Client: The target is Carrier domain-containing protein: MSEQDVADRMVQLLSDLLELAPEDIDPEVPLSAYGIDSVTSTWLAGELTSWCGIPLERELLLGRPSVVEAAEDVMEVVRRQPERNRV

The starting nanobody, numbered sequentially, is: QVQLQESGGGLVQPGGSLRLSCSASGSGYRILKSGWYRQALGKQRELVANINVIDKTNYIDSVKGRFTISRDNAKNMVYLQMNSLKPEDTAVYFCNANAASLANLYEKYDYWGQGTQVTVSS

A model of the two together, with the target as the first chain:
Amino acid sequence: MSEQDVADRMVQLLSDLLELAPEDIDPEVPLSAYGIDSVTSTWLAGELTSWCGIPLERELLLGRPSVVEAAEDVMEVVRRQPERNRV
Amino acid sequence: QVQLQESGGGLVQPGGSLRLSCSASGSGYRILKSGWYRQALGKQRELVANINVIDKTNYIDSVKGRFTISRDNAKNMVYLQMNSLKPEDTAVYFCNANAASLANLYEKYDYWGQGTQVTVSS
């Protein structure tokens, strides 16, 4: 699993959530520009957790990072996982 | 649930202007797209304009250059500025919102206001 895999999954989730074409989602733009609130950011973090099978913080996206920034943060969590907890 | 309430309709002479407002209220939903439809007497409801969460807009050809849709996300408001009004713009104007449920963001629904009358007559 790479940063690009995480970014692609986030774009897919945002595309479905916001009913935007994937090309309308700029991965370098903060999530706040799409009007993402704290409830929705918590939901998105839950979807990423379920997808990657790694315990991500529910507050991961409360800062409304860009997709690129969030993917980097997820991969830092992934790299720090003990081998037995990795998916 | 989302509840939509239109305002700003009225009687205006040809060439005049009106600004329609739509307020959204309710909880548990996230609006994804908002729009204005109109229904003239004896006709089917038709799209006039819509706007999505990235402010991408669409207009039917007959209103391009005359009508402008906009939104104020902080106030949960959507507007339709209608300039250079013509008698054929006479209709009941309905606010529409497509919204996702916060309990299940894959569940999406269309919501409608009750309509506001716009009459363009000399």
């Amino acid at each position: 699993m790479s940063e690009q895999d995480v970014a692609d999954r986030m774009v897919q989730l945002l595309s479905d959530l916001l009913e935007l074409a994937p090309e309308d989602i700029d991965p370098e733009v903060p999530l706040s520009a799409y009007g993402i609130d704290s409830v929705t950011s918590t939901w998105l973090a839950g979807e990423l957790t379920s997808w990657c099978g790694i315990p991500l913080e529910r507050e991961l996206l409360l800062g409304r990072p860009s997709v690129v920034e969030a993917a980097e943060d997820v991969m830092e969590v992934v790299r720090r996982q003990p081998e037995r907890n990795r998916v | 649930q989302v509840q939509l309430q239109e305002s700003g309709g009225g009687l205006v002479q040809p060439g005049g202007s009106l600004r329609l407002s739509c307020s959204a209220s309710g909880s548990g939903y996230r609006i994804l797209k908002s729009g204005w439809y109109r229904q003239a007497l004896g006709k089917q409801r038709e799209l006039v304009a819509n706007i999505n969460v990235i402010d991408k807009t669409n207009y039917i050809d007959s209103v391009k250059g005359r009508f402008t849709i906009s939104r104020d996300n902080a106030k949960n408001m959507v507007y339709l500025q209608m300039n250079s009004l013509k008698p054929e713009d006479t209709a009941v104007y309905f606010c529409n919102a497509n919204a996702a449920s916060l309990a299940n963001l894959y569940e999406k629904y269309d919501y409608w206001g009750q309509g506001t009358q716009v009459t363009v007559s000399s």

Consultant: All structures and outcomes here are computed predictions, untested by experiment.

Client: What does L102V/Y106F do in the nanobody's CDR3?

Consultant: L102 grazes target V39 and T40, and Y106 rests against target W43. Predicted binding is reduced, so the start remains the template. No reliable pose emerges to show which edit is responsible.

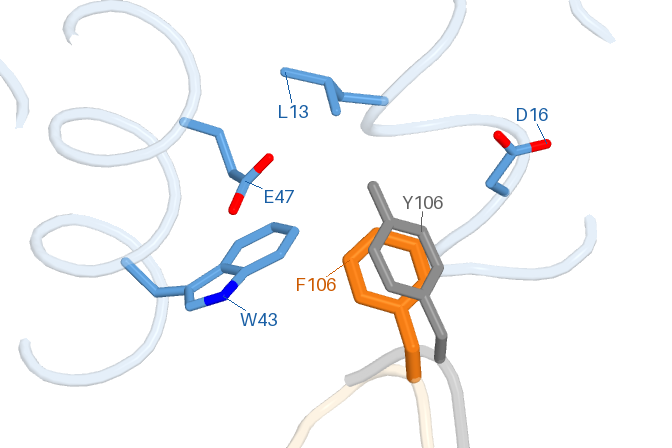
Y106F near target D16, W43 and E47, with the old side chain gray, the new orange and target residues blue. Each close-up shows one of several predicted models, with close polar atoms joined by dashes; some don't hold up in repeat predictions, and the text doesn't count them.

Client: And R30W/L32W in CDR1?

Consultant: R30 hydrogen-bonds to the target's G35 backbone, while L32 lies against target L18 and E19. The pair reduces predicted binding and is dropped. The pose is uncertain; two tryptophans may be too bulky here.

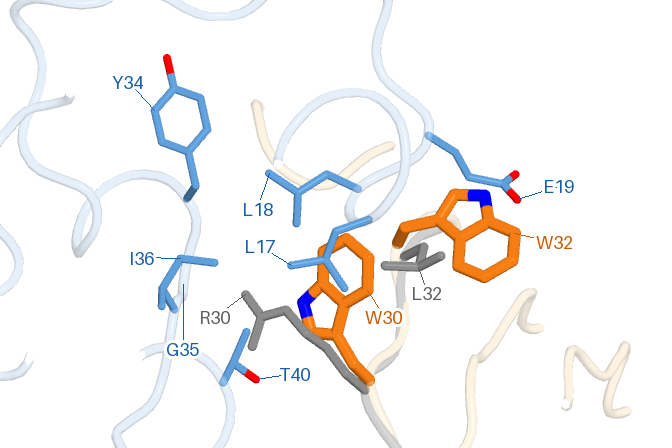
R30W/L32W laid onto the earlier pose, near target L18, E19 and G35.

Client: What about N98R in CDR3?

Consultant: N98 only brushes target E19. Predicted binding is improved, and this becomes the template. R98 lies along E19 and forms a salt bridge with it, so length and positive charge probably both help.

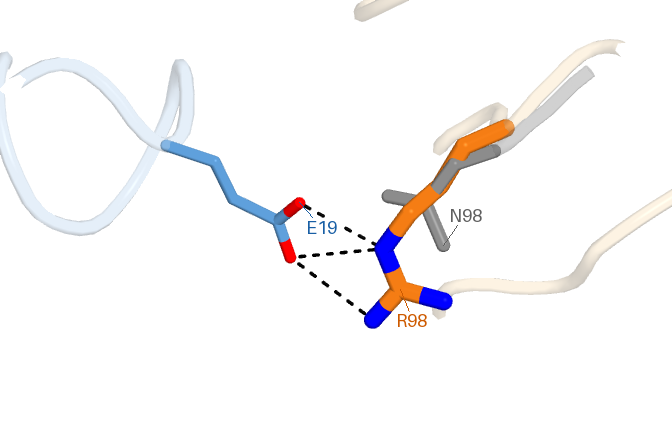
N98R beside target E19.

Client: How does L32F fare?

Consultant: L32 contacts target L18 and E19. With phenylalanine, predicted binding is reduced, so the template stands. The ring touches target L17 and L18 instead, and binder K108 loses its salt bridge to E19, suggesting a disturbed fit around that glutamate.

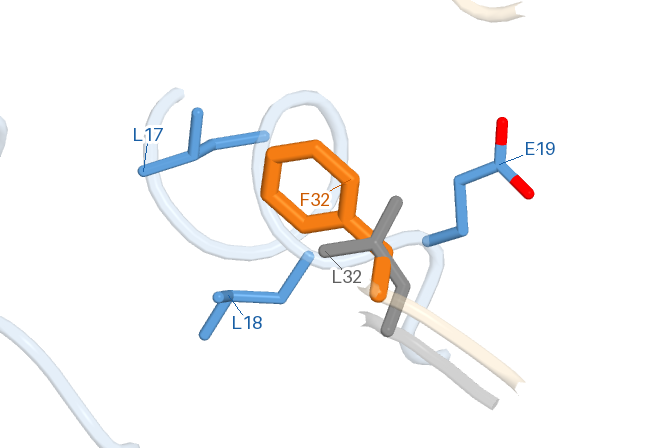
L32F beside target L17, L18 and E19.

Client: Suppose the step is L32S/I54L?

Consultant: Besides L32's contacts, this involves CDR2, where I54 sits against target L20, D24 and Y34. Predicted binding is greatly reduced, and neither edit is kept. There is no trustworthy pose, though serine plausibly offers too little nonpolar surface for L18.

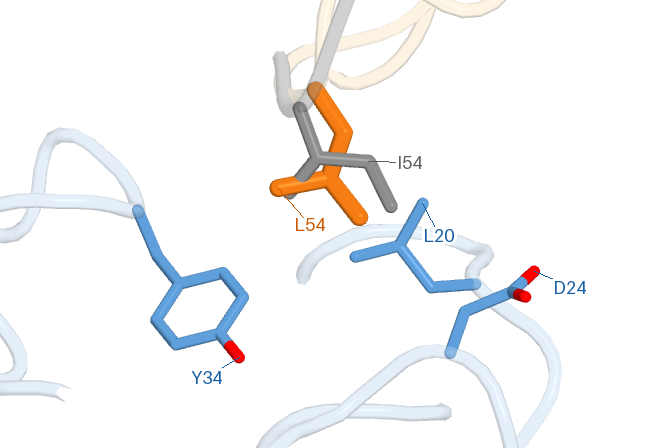
I54L among target L20, D24 and Y34.

Client: What happens with K33R in CDR1?

Consultant: K33 has no lasting target contact. Predicted binding is essentially unchanged, so lysine stays. R33 does bridge to target E19, but binder R98 already pairs with it, and another partner may add little.

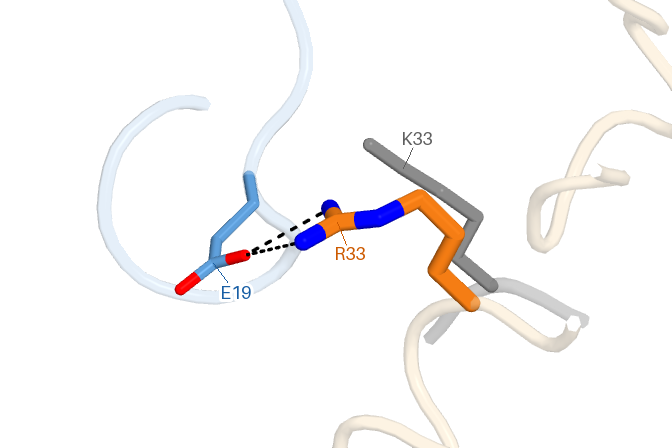
K33R beside target E19.

Client: And R30Y?

Consultant: In this template, R30 hydrogen-bonds to the target backbone at Y34 and G35. The edit leaves predicted binding about the same and is not adopted. Tyrosine keeps the Y34 bond and leans on target L18 and G35, apparently an even trade.

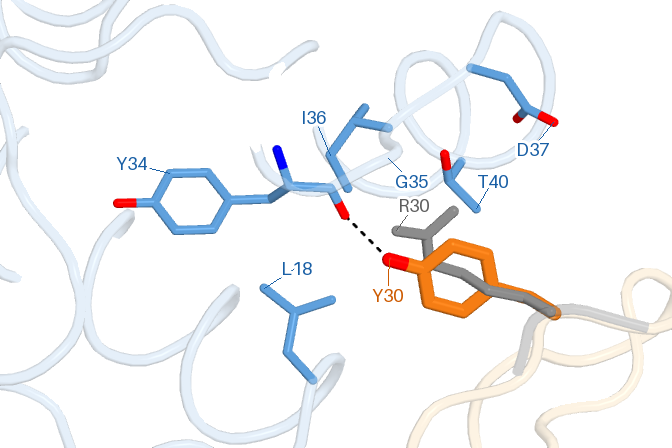
R30Y near target L18, Y34 and G35.

Client: What about R30V?

Consultant: The same backbone bonds are at stake. Predicted binding is effectively unchanged, and R30 remains. Valine merely skims target T40, which suggests those bonds contribute little.

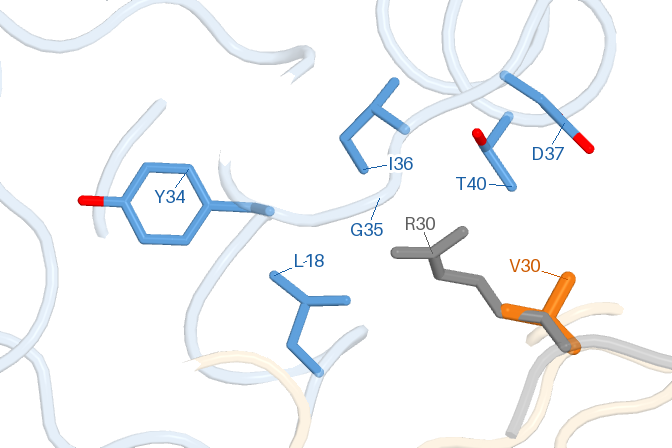
R30V near target Y34, G35 and T40.

Client: What comes of L32F/A100L?

Consultant: L32 touches target L18 and E19; A100, in CDR3, has no consistent contact. Together they improve predicted binding and form the new template. F32 retains both contacts, and L100 reaches target L17. Binder K33 gains a bridge to E19, while binder L105 leaves L17. Since L32F alone was unfavorable, the gain probably comes from leucine covering nonpolar L17, or from the combination.

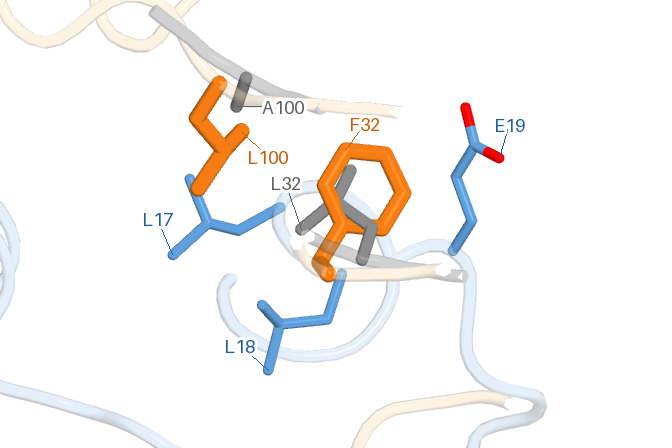
L32F/A100L beside target L17, L18 and E19.

Client: And F32I from there?

Consultant: F32 rests on target L18 and E19. Predicted binding is improved, so I32 enters the template. It touches the same residues, but binder R30 now reaches target G35 and D37, and binder V53 meets target L20, although binder K33 and K108 lose their E19 bridges. The compact, branched side chain may let neighboring loops settle better.

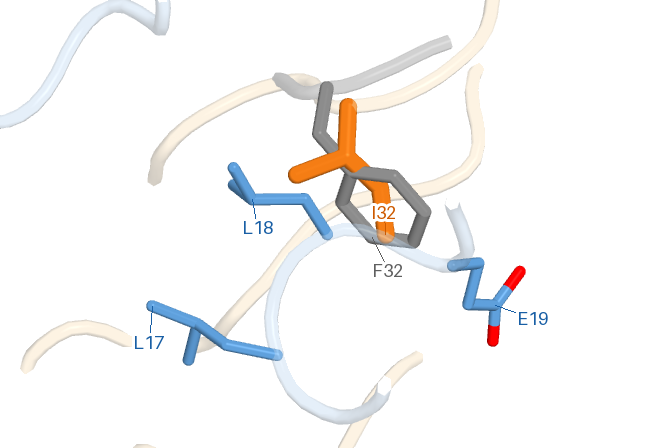
F32I beside target L17, L18 and E19.

Client: How about N52D/Y106F?

Consultant: N52, in CDR2, touches target L20; Y106 now contacts target W43 and hydrogen-bonds to target E47. This step reduces predicted binding and is discarded. D52 still touches L20, and F106 keeps only W43. Adding negative charge near an acidic surface could be costly, as could losing the hydroxyl, but the effects are not separated.

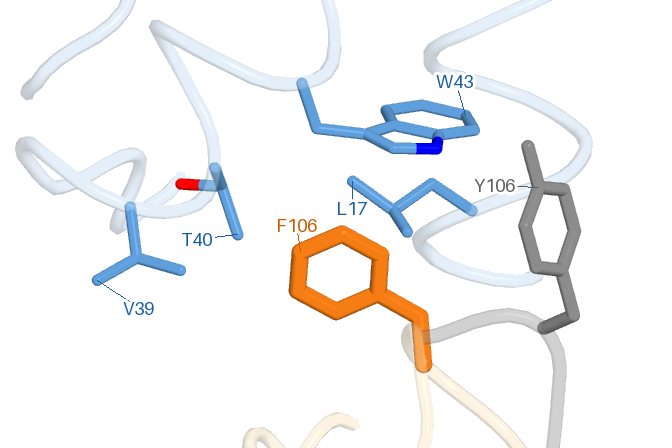
Y106F near target V39, T40 and W43, with the old binder laid onto the new pose.

Client: What does L100M/K108T do?

Consultant: L100 covers target L17. K108, also in CDR3, lies against target L17 and E19 and hydrogen-bonds to the target's D16 backbone. Predicted binding is sharply reduced, so both originals stay. No dependable pose results; threonine may lack the reach and charge that suit lysine to this spot.

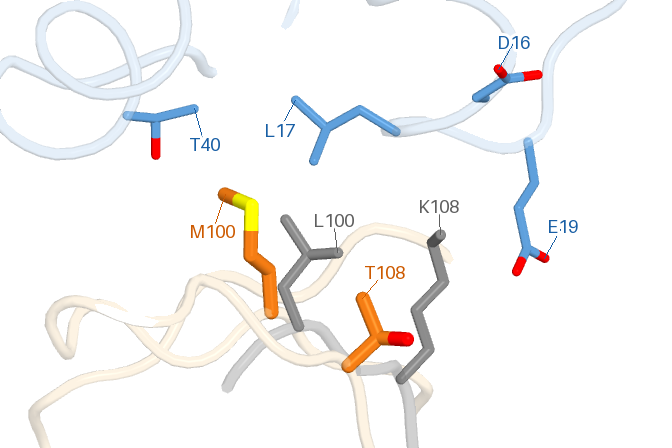
L100M/K108T near target D16, L17 and E19.

Client: And I54V/Y106P?

Consultant: I54 contacts target L20, D24 and Y34, and Y106 contacts target W43 and E47. The result is improved predicted binding, and both join the template. V54 keeps L20 and Y34, and P106 keeps W43. Binder L105 gains target V39, and binder K108 bonds to the target's L17 backbone. Proline may steady CDR3, though neither edit can be credited alone. The E47 bond appears dispensable.

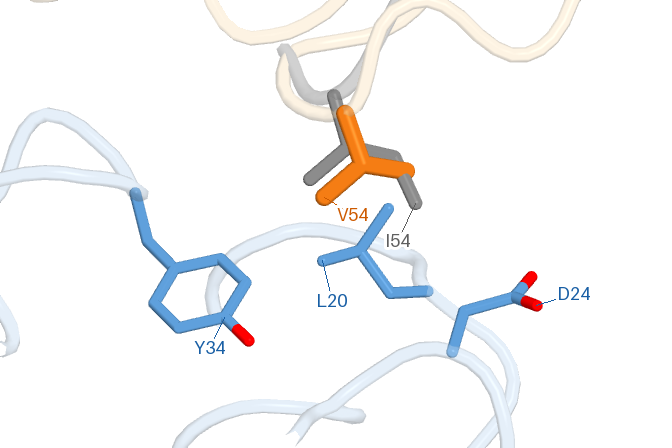
I54V among target L20, D24 and Y34.

Client: What about L100E/L105K?

Consultant: L100 sits on target L17, and L105, in CDR3, on the helical patch of target V39, T40 and W43. Predicted binding is greatly reduced, and the template holds. E100 still touches L17, but K105 has no stable contact, and binder R30 loses a bridge to target D37. Charges probably suit these largely nonpolar sites poorly.

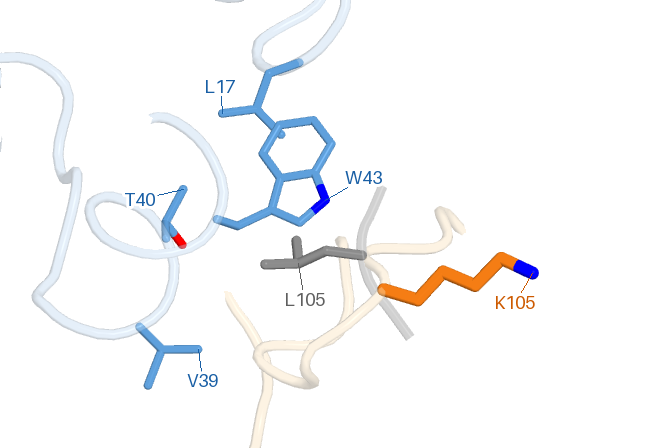
L105K near target V39, T40 and W43.

Client: And R98M/L105T?

Consultant: R98 bridges to target E19, and L105 covers that helical patch. The pair leaves predicted binding much reduced and is set aside. M98 touches E19 without a charge to pair with it, and T105 only grazes target W43. Either loss could matter, and a regained bridge from binder K108 to E19 does not compensate.

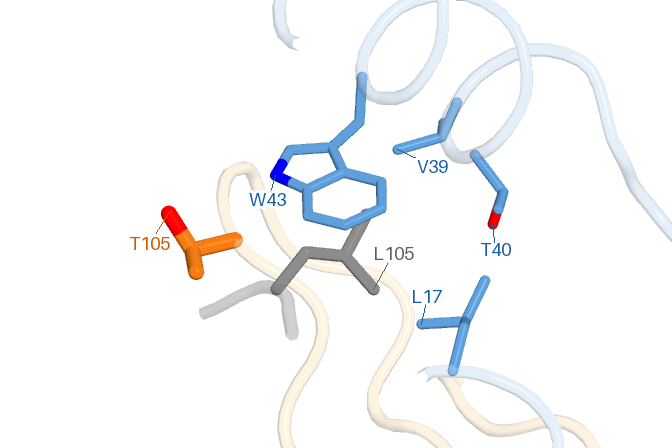
L105T near target V39, T40 and W43.

Client: How does R98A/L100R turn out?

Consultant: R98 pairs with target E19, and L100 contacts target L17. Predicted binding is strongly reduced, so neither edit carries forward. A98 loses contact, while R100 takes up an E19 bridge and bonds to the target backbone at D16 and L17. Binder K108 loses those same backbone bonds, so arginine may be displacing a useful neighbor.

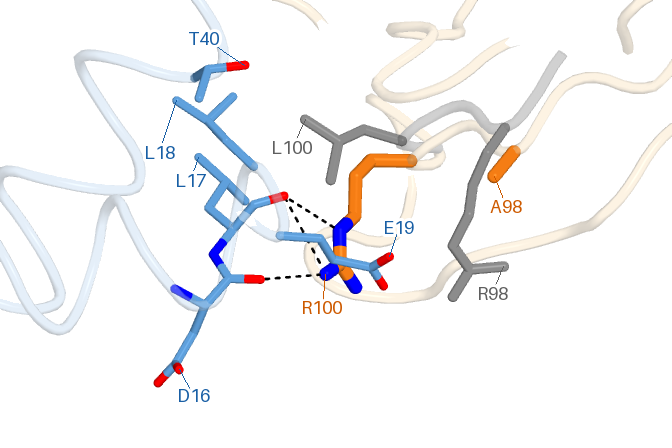
R98A/L100R near target D16, L17 and E19.

Client: What about I32L/V54R?

Consultant: I32 touches target L18 and E19, and V54 touches target L20 and Y34. Here predicted binding is greatly reduced, leaving the template as it is. L32 retains only L18. R54 keeps both contacts and bonds to the target's D24 backbone, but binder V53 and L102 lose target L20 and V39. Arginine's bulk may shift the binder, though the edits' shares are unclear.

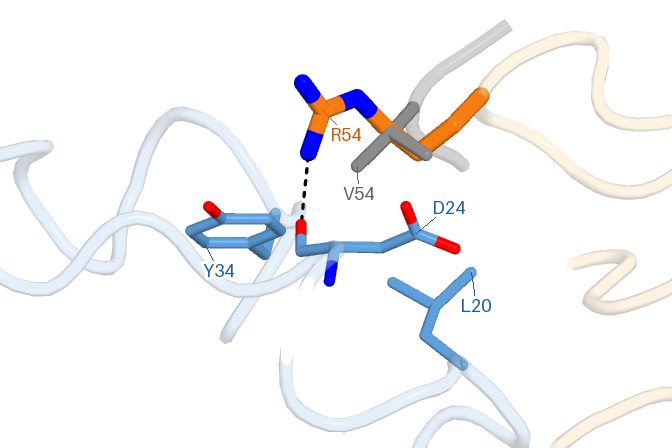
V54R among target L20, D24 and Y34.

Client: Which design is best overall?

Consultant: The one carrying L32I/I54V/N98R/A100L/Y106P, with a confidently modelled interface and predicted binding greatly improved over the start: QVQLQESGGGLVQPGGSLRLSCSASGSGYRIIKSGWYRQALGKQRELVANINVVDKTNYIDSVKGRFTISRDNAKNMVYLQMNSLKPEDTAVYFCNARALSLANLPEKYDYWGQGTQVTVSS

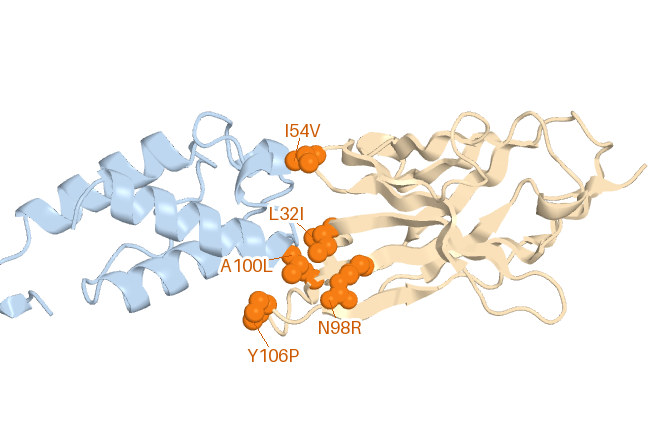
The final complex, with the target pale blue, the binder pale orange and side chains differing from the start as orange spheres.

Client: So what does this target want from a binder?

Consultant: The predictions favor modest-sized nonpolar side chains on its hydrophobic patches: binder I32 on target L18, V54 on L20 and Y34, L100 on L17, and L105 on V39, T40 and W43, with P106 also against W43. They favor positive charges beside its acids, notably binder R98 at target E19. Binder K56 pairs with target D24, though it is never varied, and binder K108 holds the target's D16 and L17 backbone. Binder position 30 tolerates tyrosine or valine as well as arginine.

They disfavor designs with serine or tryptophan at binder position 32, charges at 54, 100 or 105, or shortened side chains at 98, 105 or 108, although that evidence comes from paired edits. An extra salt bridge or hydrogen bond does not by itself improve predicted binding, especially when existing packing is lost.